The target is an Immunity protein 63 domain-containing protein from Paenibacillus, and the sequence used here may be a single domain of it.

Target sequence: MIYHANQIIEKITTLLQKTTIYDQQHHMKWVRAPFFDQEPFELSPYVQITDEGYVLQMYERNVQMLNKLTTDVDDVVYWILEDTIQLILHTDRLQRQQDSSYTARDEISIEEQANQAFSEIGGIYEQWHHQHRRSTLETP

The binder is a nanobody (VHH) of 116 residues, and both chains are numbered sequentially, without an antibody numbering scheme.

Starting binder: EVQLVESGGGLVQAGGSLRLFCAASGFTVSTSFTAWLRQAPGKRREWVALIYPDGDTDYADSVKDRFTISRDNAKNTVSLQMNSLKPEDTAIYFCARLVLRHKLLWGQGTQVTVSS

Here is the predicted structure of the unmutated complex.
């Protein structure tokens, strides 16, 4: 069964809302981008939904780095979860560098924060995160 | 490969304006997260502004409504328009690319000095 983009987005945002790092108002646009943006982001997920399945695409310097077909919607969900969580954490870290309330004691590594977010999501996505499945999924 | 070159810095009177430019090579600004940071003497480097691939922008509270980040996709540049400058805006300004899974890359910086 091939799901529509909005069904996949709704599943991803439901999972992200379990995490303490997600803010729907600020971050929903990044969950939607893989399906609706026309210009490729550098190394960002792009997903084309076809009758045959989901085509995972990724570009660097206008060179297609990935063009892989999957029929498993969980590959799509997982891939976008990994990317969105990393984007949230890195932009938050960048913006917190000037906050006078920010201290070294409050700083948890990006890796630890990602692990925590996936533990809050649970299930196969937590397992796949610990297996570093993103690297395997992004191998042509 | 990837390079960011800042320009447009200089000496300006308080209340004045200045426009900084960031020339990017090795990547496309319209598909990237690009930021301006600054470092004043004896202080930590701090975030100033961020422009997202979709064109949305965010600003540090200290510069909001005075500074504007924008980009020129045809020239592959990002700029920072700085209005109503204050002596506390004196710093070296860096243009940076946020690489989601790798690192924050930035250039050599351009000096902005605001005299009272």
């Amino acid at each position: 069964m091939i799901y529509h983009a909005n069904q996949i987005i709704e599943k991803i945002t439901t999972l992200l809302q379990k995490t303490t790092i997600y803010d729907q108002q600020h971050h929903m646009k990044w969950v939607r981008a893989p399906f609706f943006d026309q210009e490729p982001f550098e190394l960002s997920p792009y997903v084309q939904i076809t009758d045959e399945g989901y085509v995972l695409q990724m570009y660097e310097r206008n060179v297609q780095m990935l063009n892989k077909l999957t029929t498993d919607v969980d590959d799509v969900v997982y891939w976008i979860l990994e990317d969105t969580i990393q984007l949230i954490l890195h932009t938050d870290r960048l913006q917190r560098q000037q906050d006078s309330s920010y201290t070294a004691r409050d700083e948890i590594s990006i890796e630890e924060q990602a692990n925590q977010a996936f533990s809050e999501i649970g299930g196969i996505y937590e397992q796949w995160h610990h297996q570093h499945r993103r690297s395997t999924l992004e191998t042509p | 490969e990837v390079q960011l070159v800042e320009s447009g810095g200089g000496l300006v009177q308080a209340g004045g304006s200045l426009r900084l430019f960031c020339a990017a090579s090795g990547f496309t600004v319209s598909t990237s997260f690009t930021a301006w940071l600054r470092q004043a003497p004896g202080k930590r480097r701090e975030w100033v502004a961020l422009i997202y691939p979709d064109g949305d922008t965010d600003y540090a509270d200290s510069v909001k409504d005075r500074f504007t980040i924008s980009r020129d996709n045809a020239k592959n540049t990002v700029s920072l328009q700085m209005n109503s400058l204050k002596p506390e805006d004196t710093a070296i300004y860096f243009c940076a690319r946020l690489v989601l899974r790798h690192k924050l890359l930035w250039g050599q910086g351009t000096q902005v000095t605001v005299s009272s």

The site on the target combines helices, loops and a little strand. Helices supply Lys29 and Trp30, a face running from Asp83 to Gln95, and Arg134 and Glu138. Loops supply Glu39 to Leu43, Arg61, Asn62, Gln97 and Gln98, while Met58 and Glu60 lie in a strand.

All structures here are computed, and every effect on binding is a prediction drawn from them rather than a measurement. Each variant is built on the best design so far, called the working design, and compared with it. At first this is the starting binder, which cannot be placed reliably on the target.

## Variant 1: Asp58Gln + Arg101His

In simulations of the complex, the Asp58Gln + Arg101His variant is predicted to bind less favorably than the working design. The replacements remove a negative charge from the binder's CDR2 and a dependable positive charge from its CDR3. Neither design has a trustworthy position on the target, so contacts cannot explain the loss, and it cannot be assigned to either replacement. Both are dropped.

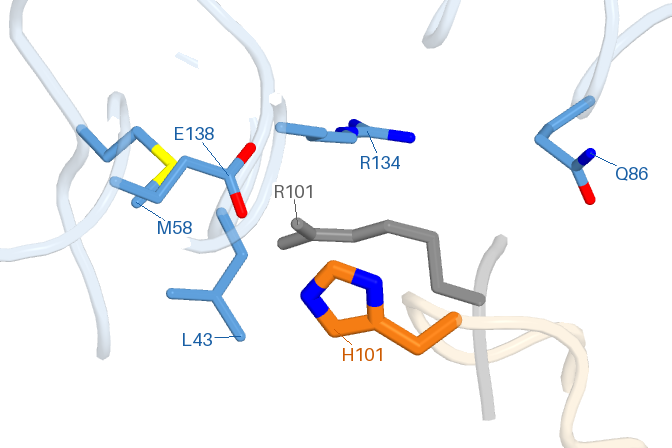
Arg101His with target Leu43, Met58, Gln86, Arg134 and Glu138; in the close-ups the old side chain is gray, the new one orange and the target's residues blue. Throughout, dashed lines are the polar contacts of just the one model drawn; the description keeps to bonds found in a majority of the models.

## Variant 2: Phe33Met

Judged against the working design, the Phe33Met variant's predicted hold on the target is neither firmer nor looser. A flexible hydrophobic chain takes the place of an aromatic ring in CDR1. Placement remains uncertain, so the tie says little about what this position prefers. Phe33 stays.

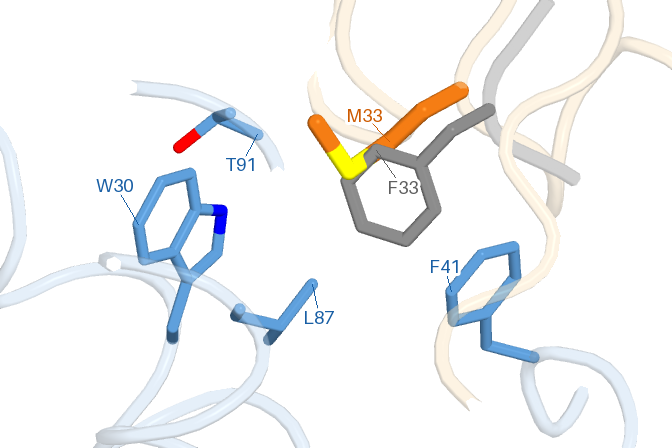
Phe33Met with target Trp30, Phe41, Leu87 and Thr91.

## Variant 3: Ser32Met

Ser32Met, in the binder's CDR1, leaves predicted binding about as it is. The side chain becomes longer and less polar, but the binder still finds no definite orientation, and there are no reliable contacts to compare. Ser32 stays.

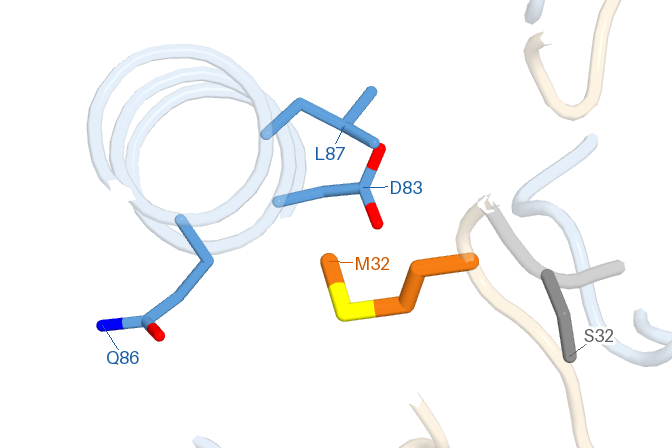
Ser32Met, with the old binder laid onto the new pose, and target Asp83, Gln86 and Leu87.

## Variant 4: His102Trp

Taken on its own, His102Trp appears to disfavor binding in the models. Tryptophan brings a larger, more hydrophobic ring to CDR3, yet the complex is still poorly defined and offers no structural reason for the decline. His102 is retained.

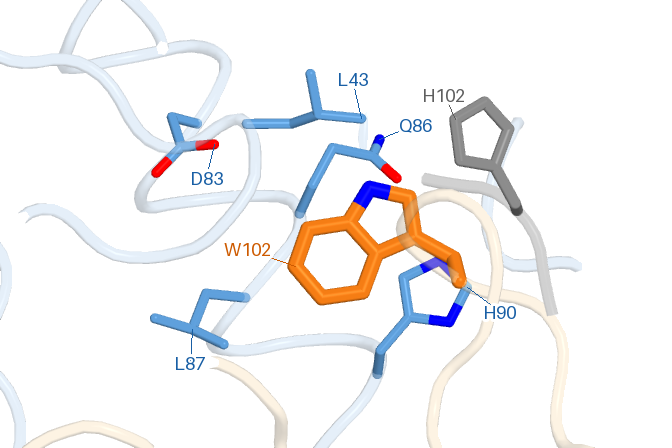
His102Trp with target Leu43, Asp83, Gln86, Leu87 and His90.

## Variant 5: Thr28Tyr + Leu100Ile

Carrying Thr28Tyr + Leu100Ile, the nanobody is predicted to be a stronger binder than the working design. It now takes up a well-defined position. Tyr28 in CDR1 lies against the target's Arg61, and Ile100 in CDR3 rests on the target's helical Leu87.

Both pairings make chemical sense: an aromatic ring offers a broad surface to an arginine side chain, and isoleucine matches a hydrophobic neighbor. Because the replacements arrive together, neither can take the credit alone. Both enter the working design.

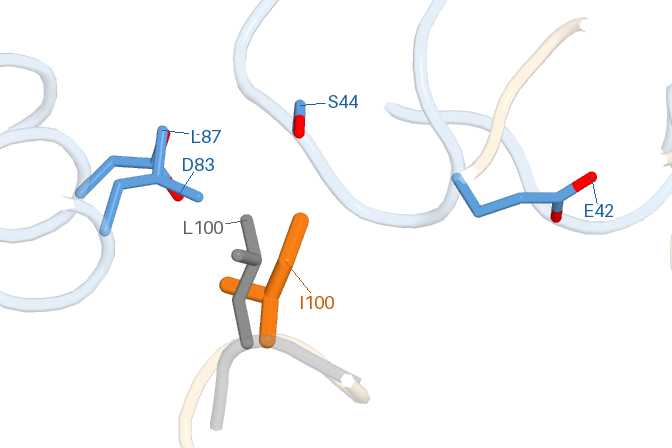
Leu100Ile with target Glu42, Ser44, Asp83 and Leu87.

## Variant 6: Ser30Arg

In the modeled complex, the Ser30Arg variant binds more favorably than the working design. The binder's Ser30, in CDR1, only grazes the target's Glu39, whereas arginine forms a salt bridge with it. The longer reach and positive charge probably turn a marginal contact with this acidic loop into a useful one. Arg30 is carried forward.

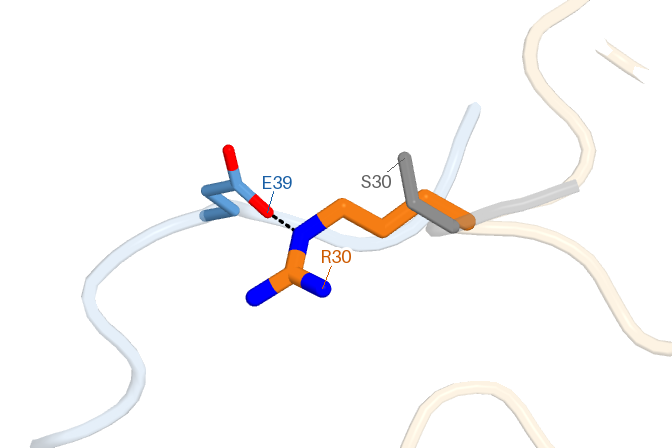
Ser30Arg with target Glu39.

## Variant 7: Tyr52Gly

Against the working design, the Tyr52Gly variant's predicted grip is far looser. The binder's Tyr52, in CDR2, leans on the target's Trp30 and hydrogen-bonds to its Gln95. Glycine has no side chain for either job, and the binder loses its defined position altogether. This suggests that the tyrosine anchors the interface, and it stays.

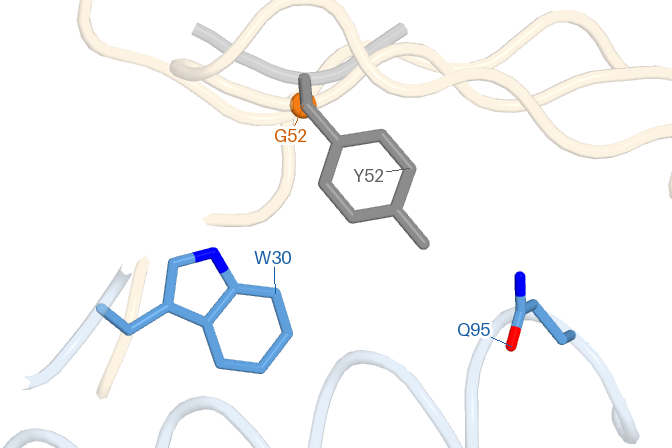
Tyr52Gly with target Trp30 and Gln95.

## Variant 8: Thr31Val + Arg101Tyr

Thr31Val + Arg101Tyr, spanning CDR1 and CDR3, greatly weakens predicted binding. In the working design, Thr31 sits against the target's Phe41 and hydrogen-bonds to its Glu42, both backbone to backbone and through a further bond. The binder's Arg101 forms a salt bridge with the target's Glu138, although it also lies near the target's like-charged Arg134.

Valine keeps threonine's shape but lacks its hydroxyl, and tyrosine removes the charge at 101, giving up the attraction along with any repulsion. The variant cannot be placed with confidence. Either replacement, or both, could be responsible, and neither is kept.

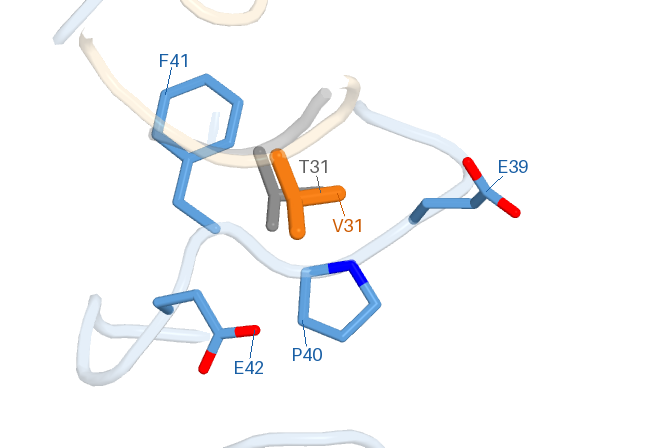
Thr31Val with target Glu39, Pro40, Phe41 and Glu42.

## Variant 9: Phe27Asp

As a single replacement, Phe27Asp appears to work against binding in the models. The binder's Phe27, in CDR1, only brushes the target's Glu42 and Arg61, and aspartate makes no lasting contact. The wider effect is that the binder shifts. Its Arg30 loses the salt bridge to Glu39, and its Thr31 loses its hydrogen bonds to Glu42.

New contacts, from the binder's Phe33 to target His90 and Leu94 and from its His102 to target Gln86, evidently do not compensate. The phenylalanine may support the shape of CDR1, or a negative charge may be unwelcome beside the acidic loop. Phe27 stays.

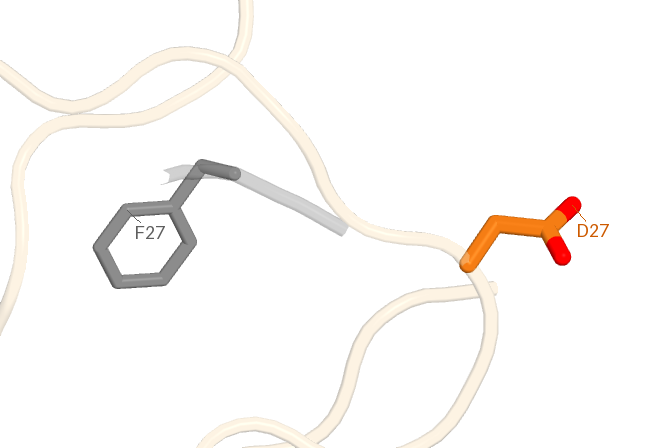
Phe27Asp, with the old binder laid onto the new pose; no target residue is close enough to be drawn.

## Variant 10: Tyr52Asn

With Tyr52Asn, the nanobody is expected to be a much weaker binder than the working design. Asparagine can form hydrogen bonds, but it is shorter than tyrosine and has no ring to lay against the target's Trp30. As with glycine, no dependable placement survives. A small polar group is apparently insufficient, and the position probably needs tyrosine's bulk and reach to engage both Trp30 and Gln95. Tyr52 is retained.

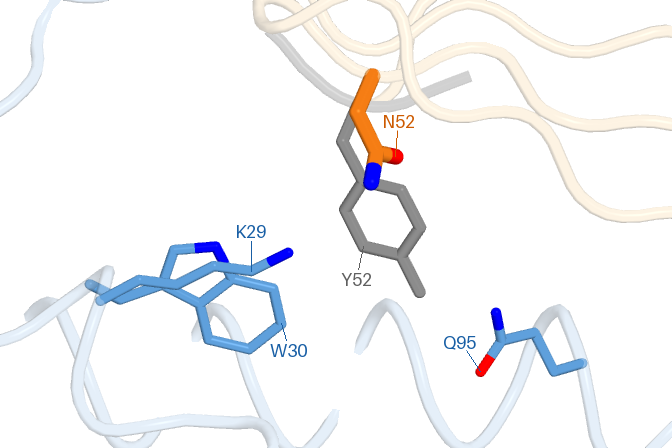
Tyr52Asn with target Lys29, Trp30 and Gln95.

## Variant 11: Asp58Asn

In complex with the target, the Asp58Asn variant is predicted to bind less favorably than the working design. The binder's Asp58 hydrogen-bonds to the target's Gln95, while asparagine, though nearly the same size, makes only a glancing contact. The binder's framework Trp47 also loses its contact with the target's Gln98. A charged carboxylate is likely the better acceptor for the glutamine amide and may steady this edge of the interface. Asp58 stays.

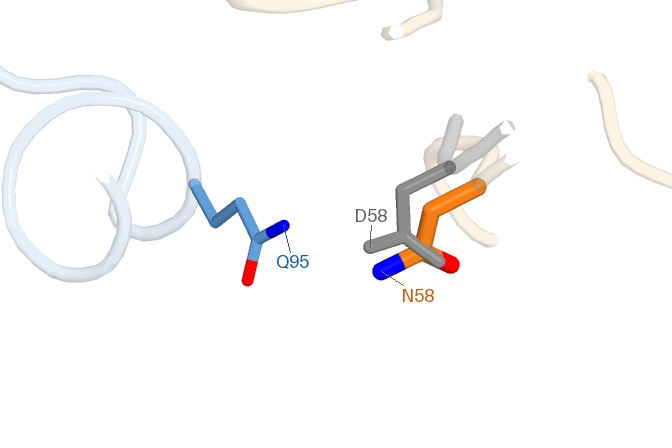
Asp58Asn with target Gln95.

## Variant 12: Leu50His

Compared with the working design, the Leu50His variant's computed hold is much looser. Leu50, in CDR2, makes only light contact with the target's Leu94 and Gln95, yet with histidine the binder no longer settles in a clear position. Those light contacts hardly explain so large a loss. A rigid, polar ring may fit badly beside Leu94, or may disturb neighboring binder residues. Leu50 stays.

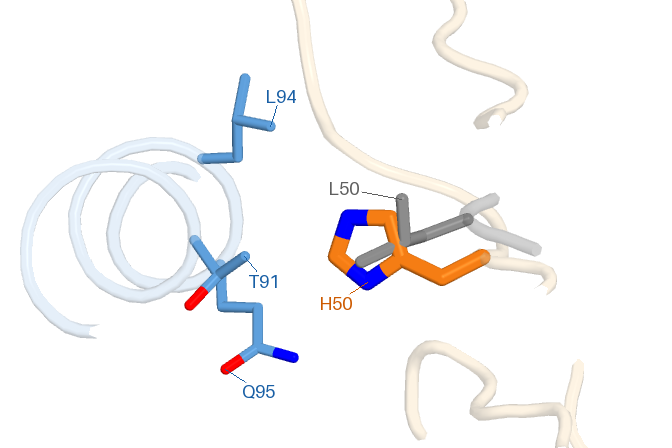
Leu50His with target Thr91, Leu94 and Gln95.

## Variant 13: Ile100Ser

Ile100Ser, in the binder's CDR3, strengthens predicted binding. Isoleucine rests against the target's Gln86 and Leu87. Serine preserves those contacts, fits against the target's Asp83 as well, and hydrogen-bonds to both Asp83 and Arg134. Elsewhere, the binder's Phe27 settles against target Glu42, its Tyr28 reaches target Asn62, and its Arg97 gains a salt bridge to target Glu60.

Although Leu87 makes this spot look hydrophobic, it has charged neighbors. A small hydroxyl side chain can answer them as leucine and isoleucine cannot, and may let the binder seat more closely. Ser100 joins the working design.

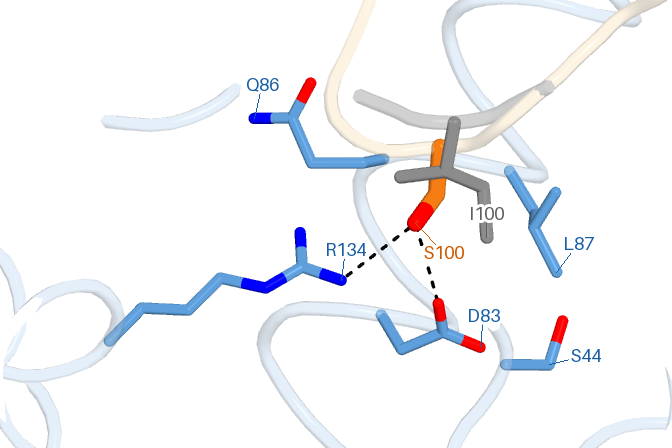
Ile100Ser with target Ser44, Asp83, Gln86, Leu87 and Arg134.

## Variant 14: Tyr52Gly + Leu98Ile

Taken together, Tyr52Gly + Leu98Ile appear strongly to disfavor binding in the models. Beforehand, Tyr52 engages the target's Trp30 and Gln95, and Leu98 in CDR3 lies against the target's His90 and Thr91. Afterward, the binder's position is unresolved. Tyr52Gly alone causes a similar collapse in an earlier working design and could account for this one, so the effect of isoleucine at 98 remains unknown. Neither replacement is kept.

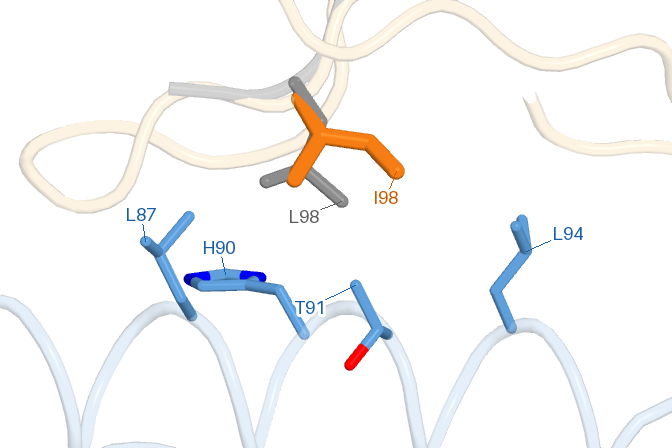
Leu98Ile with target Leu87, His90, Thr91 and Leu94.

## Variant 15: Lys103Gly

Carrying Lys103Gly, the nanobody is predicted to be a far stronger binder than the working design. Lys103, in CDR3, has no persistent contact with the target, and glycine only skims the target's His90. The binder's Tyr28 gains a hydrogen bond involving backbone with target Glu42, while its Arg101 loses one to the backbone of target Leu43.

These modest changes do not explain the size of the gain. Glycine may allow CDR3 a more suitable backbone conformation, or removing a long, charged side chain may ease its approach. Gly103 is carried forward.

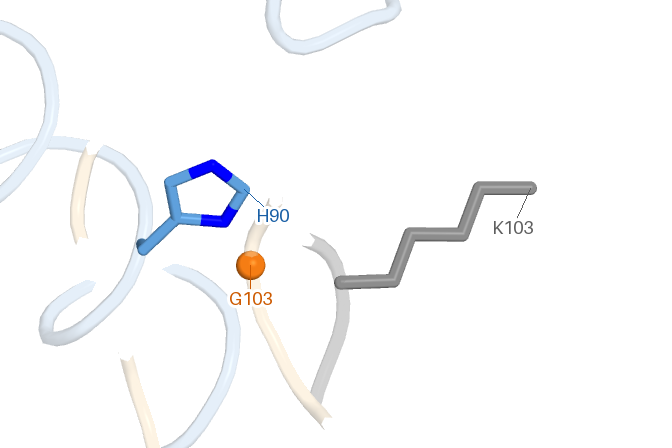
Lys103Gly with target His90.

## Variant 16: Tyr28Pro

From the computed complex, the Tyr28Pro variant is expected to bind less favorably than the working design. The binder's Tyr28 lies across the target's Glu42, Arg61 and Asn62 and has a backbone hydrogen bond with Glu42. Proline keeps only the packing against Glu42. The binder also loses a hydrogen bond from Thr31 to Glu42, the salt bridge from Arg97 to Glu60, and the contact of Ser100 with Gln86.

In exchange, its Arg97 pairs with target Glu42, its Phe33 meets target Phe41, and its Arg101 lies against target Glu138. These gains seem insufficient, plausibly because proline lacks both tyrosine's reach and a backbone NH, and constrains CDR1. Tyr28 stays.

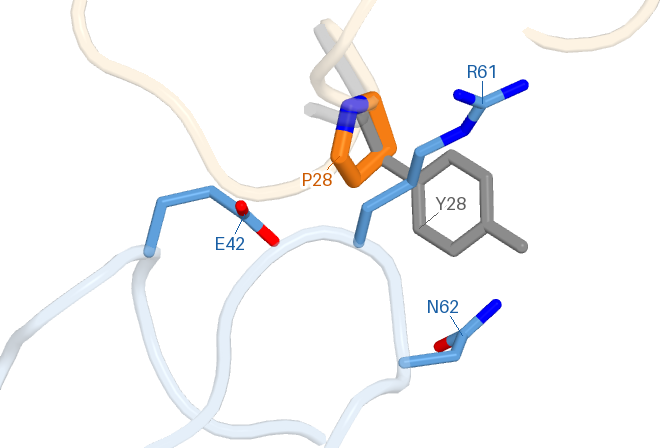
Tyr28Pro with target Glu42, Arg61 and Asn62.

## The final design and what the target wants

The best design overall is variant 15, which differs from the start by Thr28Tyr + Ser30Arg + Leu100Ser + Lys103Gly. It is predicted to bind far more favorably than the starting binder, with a confidently modeled interface.

Final binder: EVQLVESGGGLVQAGGSLRLFCAASGFYVRTSFTAWLRQAPGKRREWVALIYPDGDTDYADSVKDRFTISRDNAKNTVSLQMNSLKPEDTAIYFCARLVSRHGLLWGQGTQVTVSS

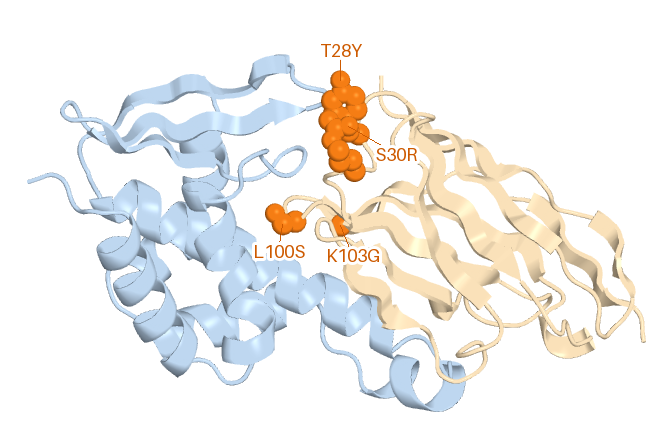
The whole final complex, with the target in pale blue, the binder in pale orange and the side chains that differ from the start as orange spheres.

In CDR1, the predictions favor side chains that complement the target's loops: aromatic residues at 27 and 28 against Glu42, with Tyr28 extending to Arg61 and Asn62, and arginine at 30 for Glu39. Thr31 hydrogen-bonds to Glu42 and looks worth keeping, though it is never replaced alone.

In CDR2, they favor tyrosine at 52 for the target's Trp30 and Gln95, leucine at 50 beside Leu94, and aspartate at 58 for Gln95. The binder's Asp54 and Asp56 also pair with target Lys29, and its framework Leu37 and Trp47 cover target Leu94, but these positions are untested.

In CDR3, they favor a small hydroxyl side chain at 100, between the target's Asp83 and Arg134, and glycine at 103. The final model also has the binder's Arg97 and Arg101 paired with target Glu60 and Glu138, and its Leu98 against target His90 and Thr91, though no variant isolates their contributions.

The predictions argue most strongly against shrinking Tyr52, putting histidine at 50, or replacing Thr31 and Arg101 together with valine and tyrosine. They also disfavor aspartate at 27, proline at 28 and asparagine at 58. Positions with little direct contact deserve care too, since 27, 50 and 103 all change predicted binding more than their own contacts would suggest.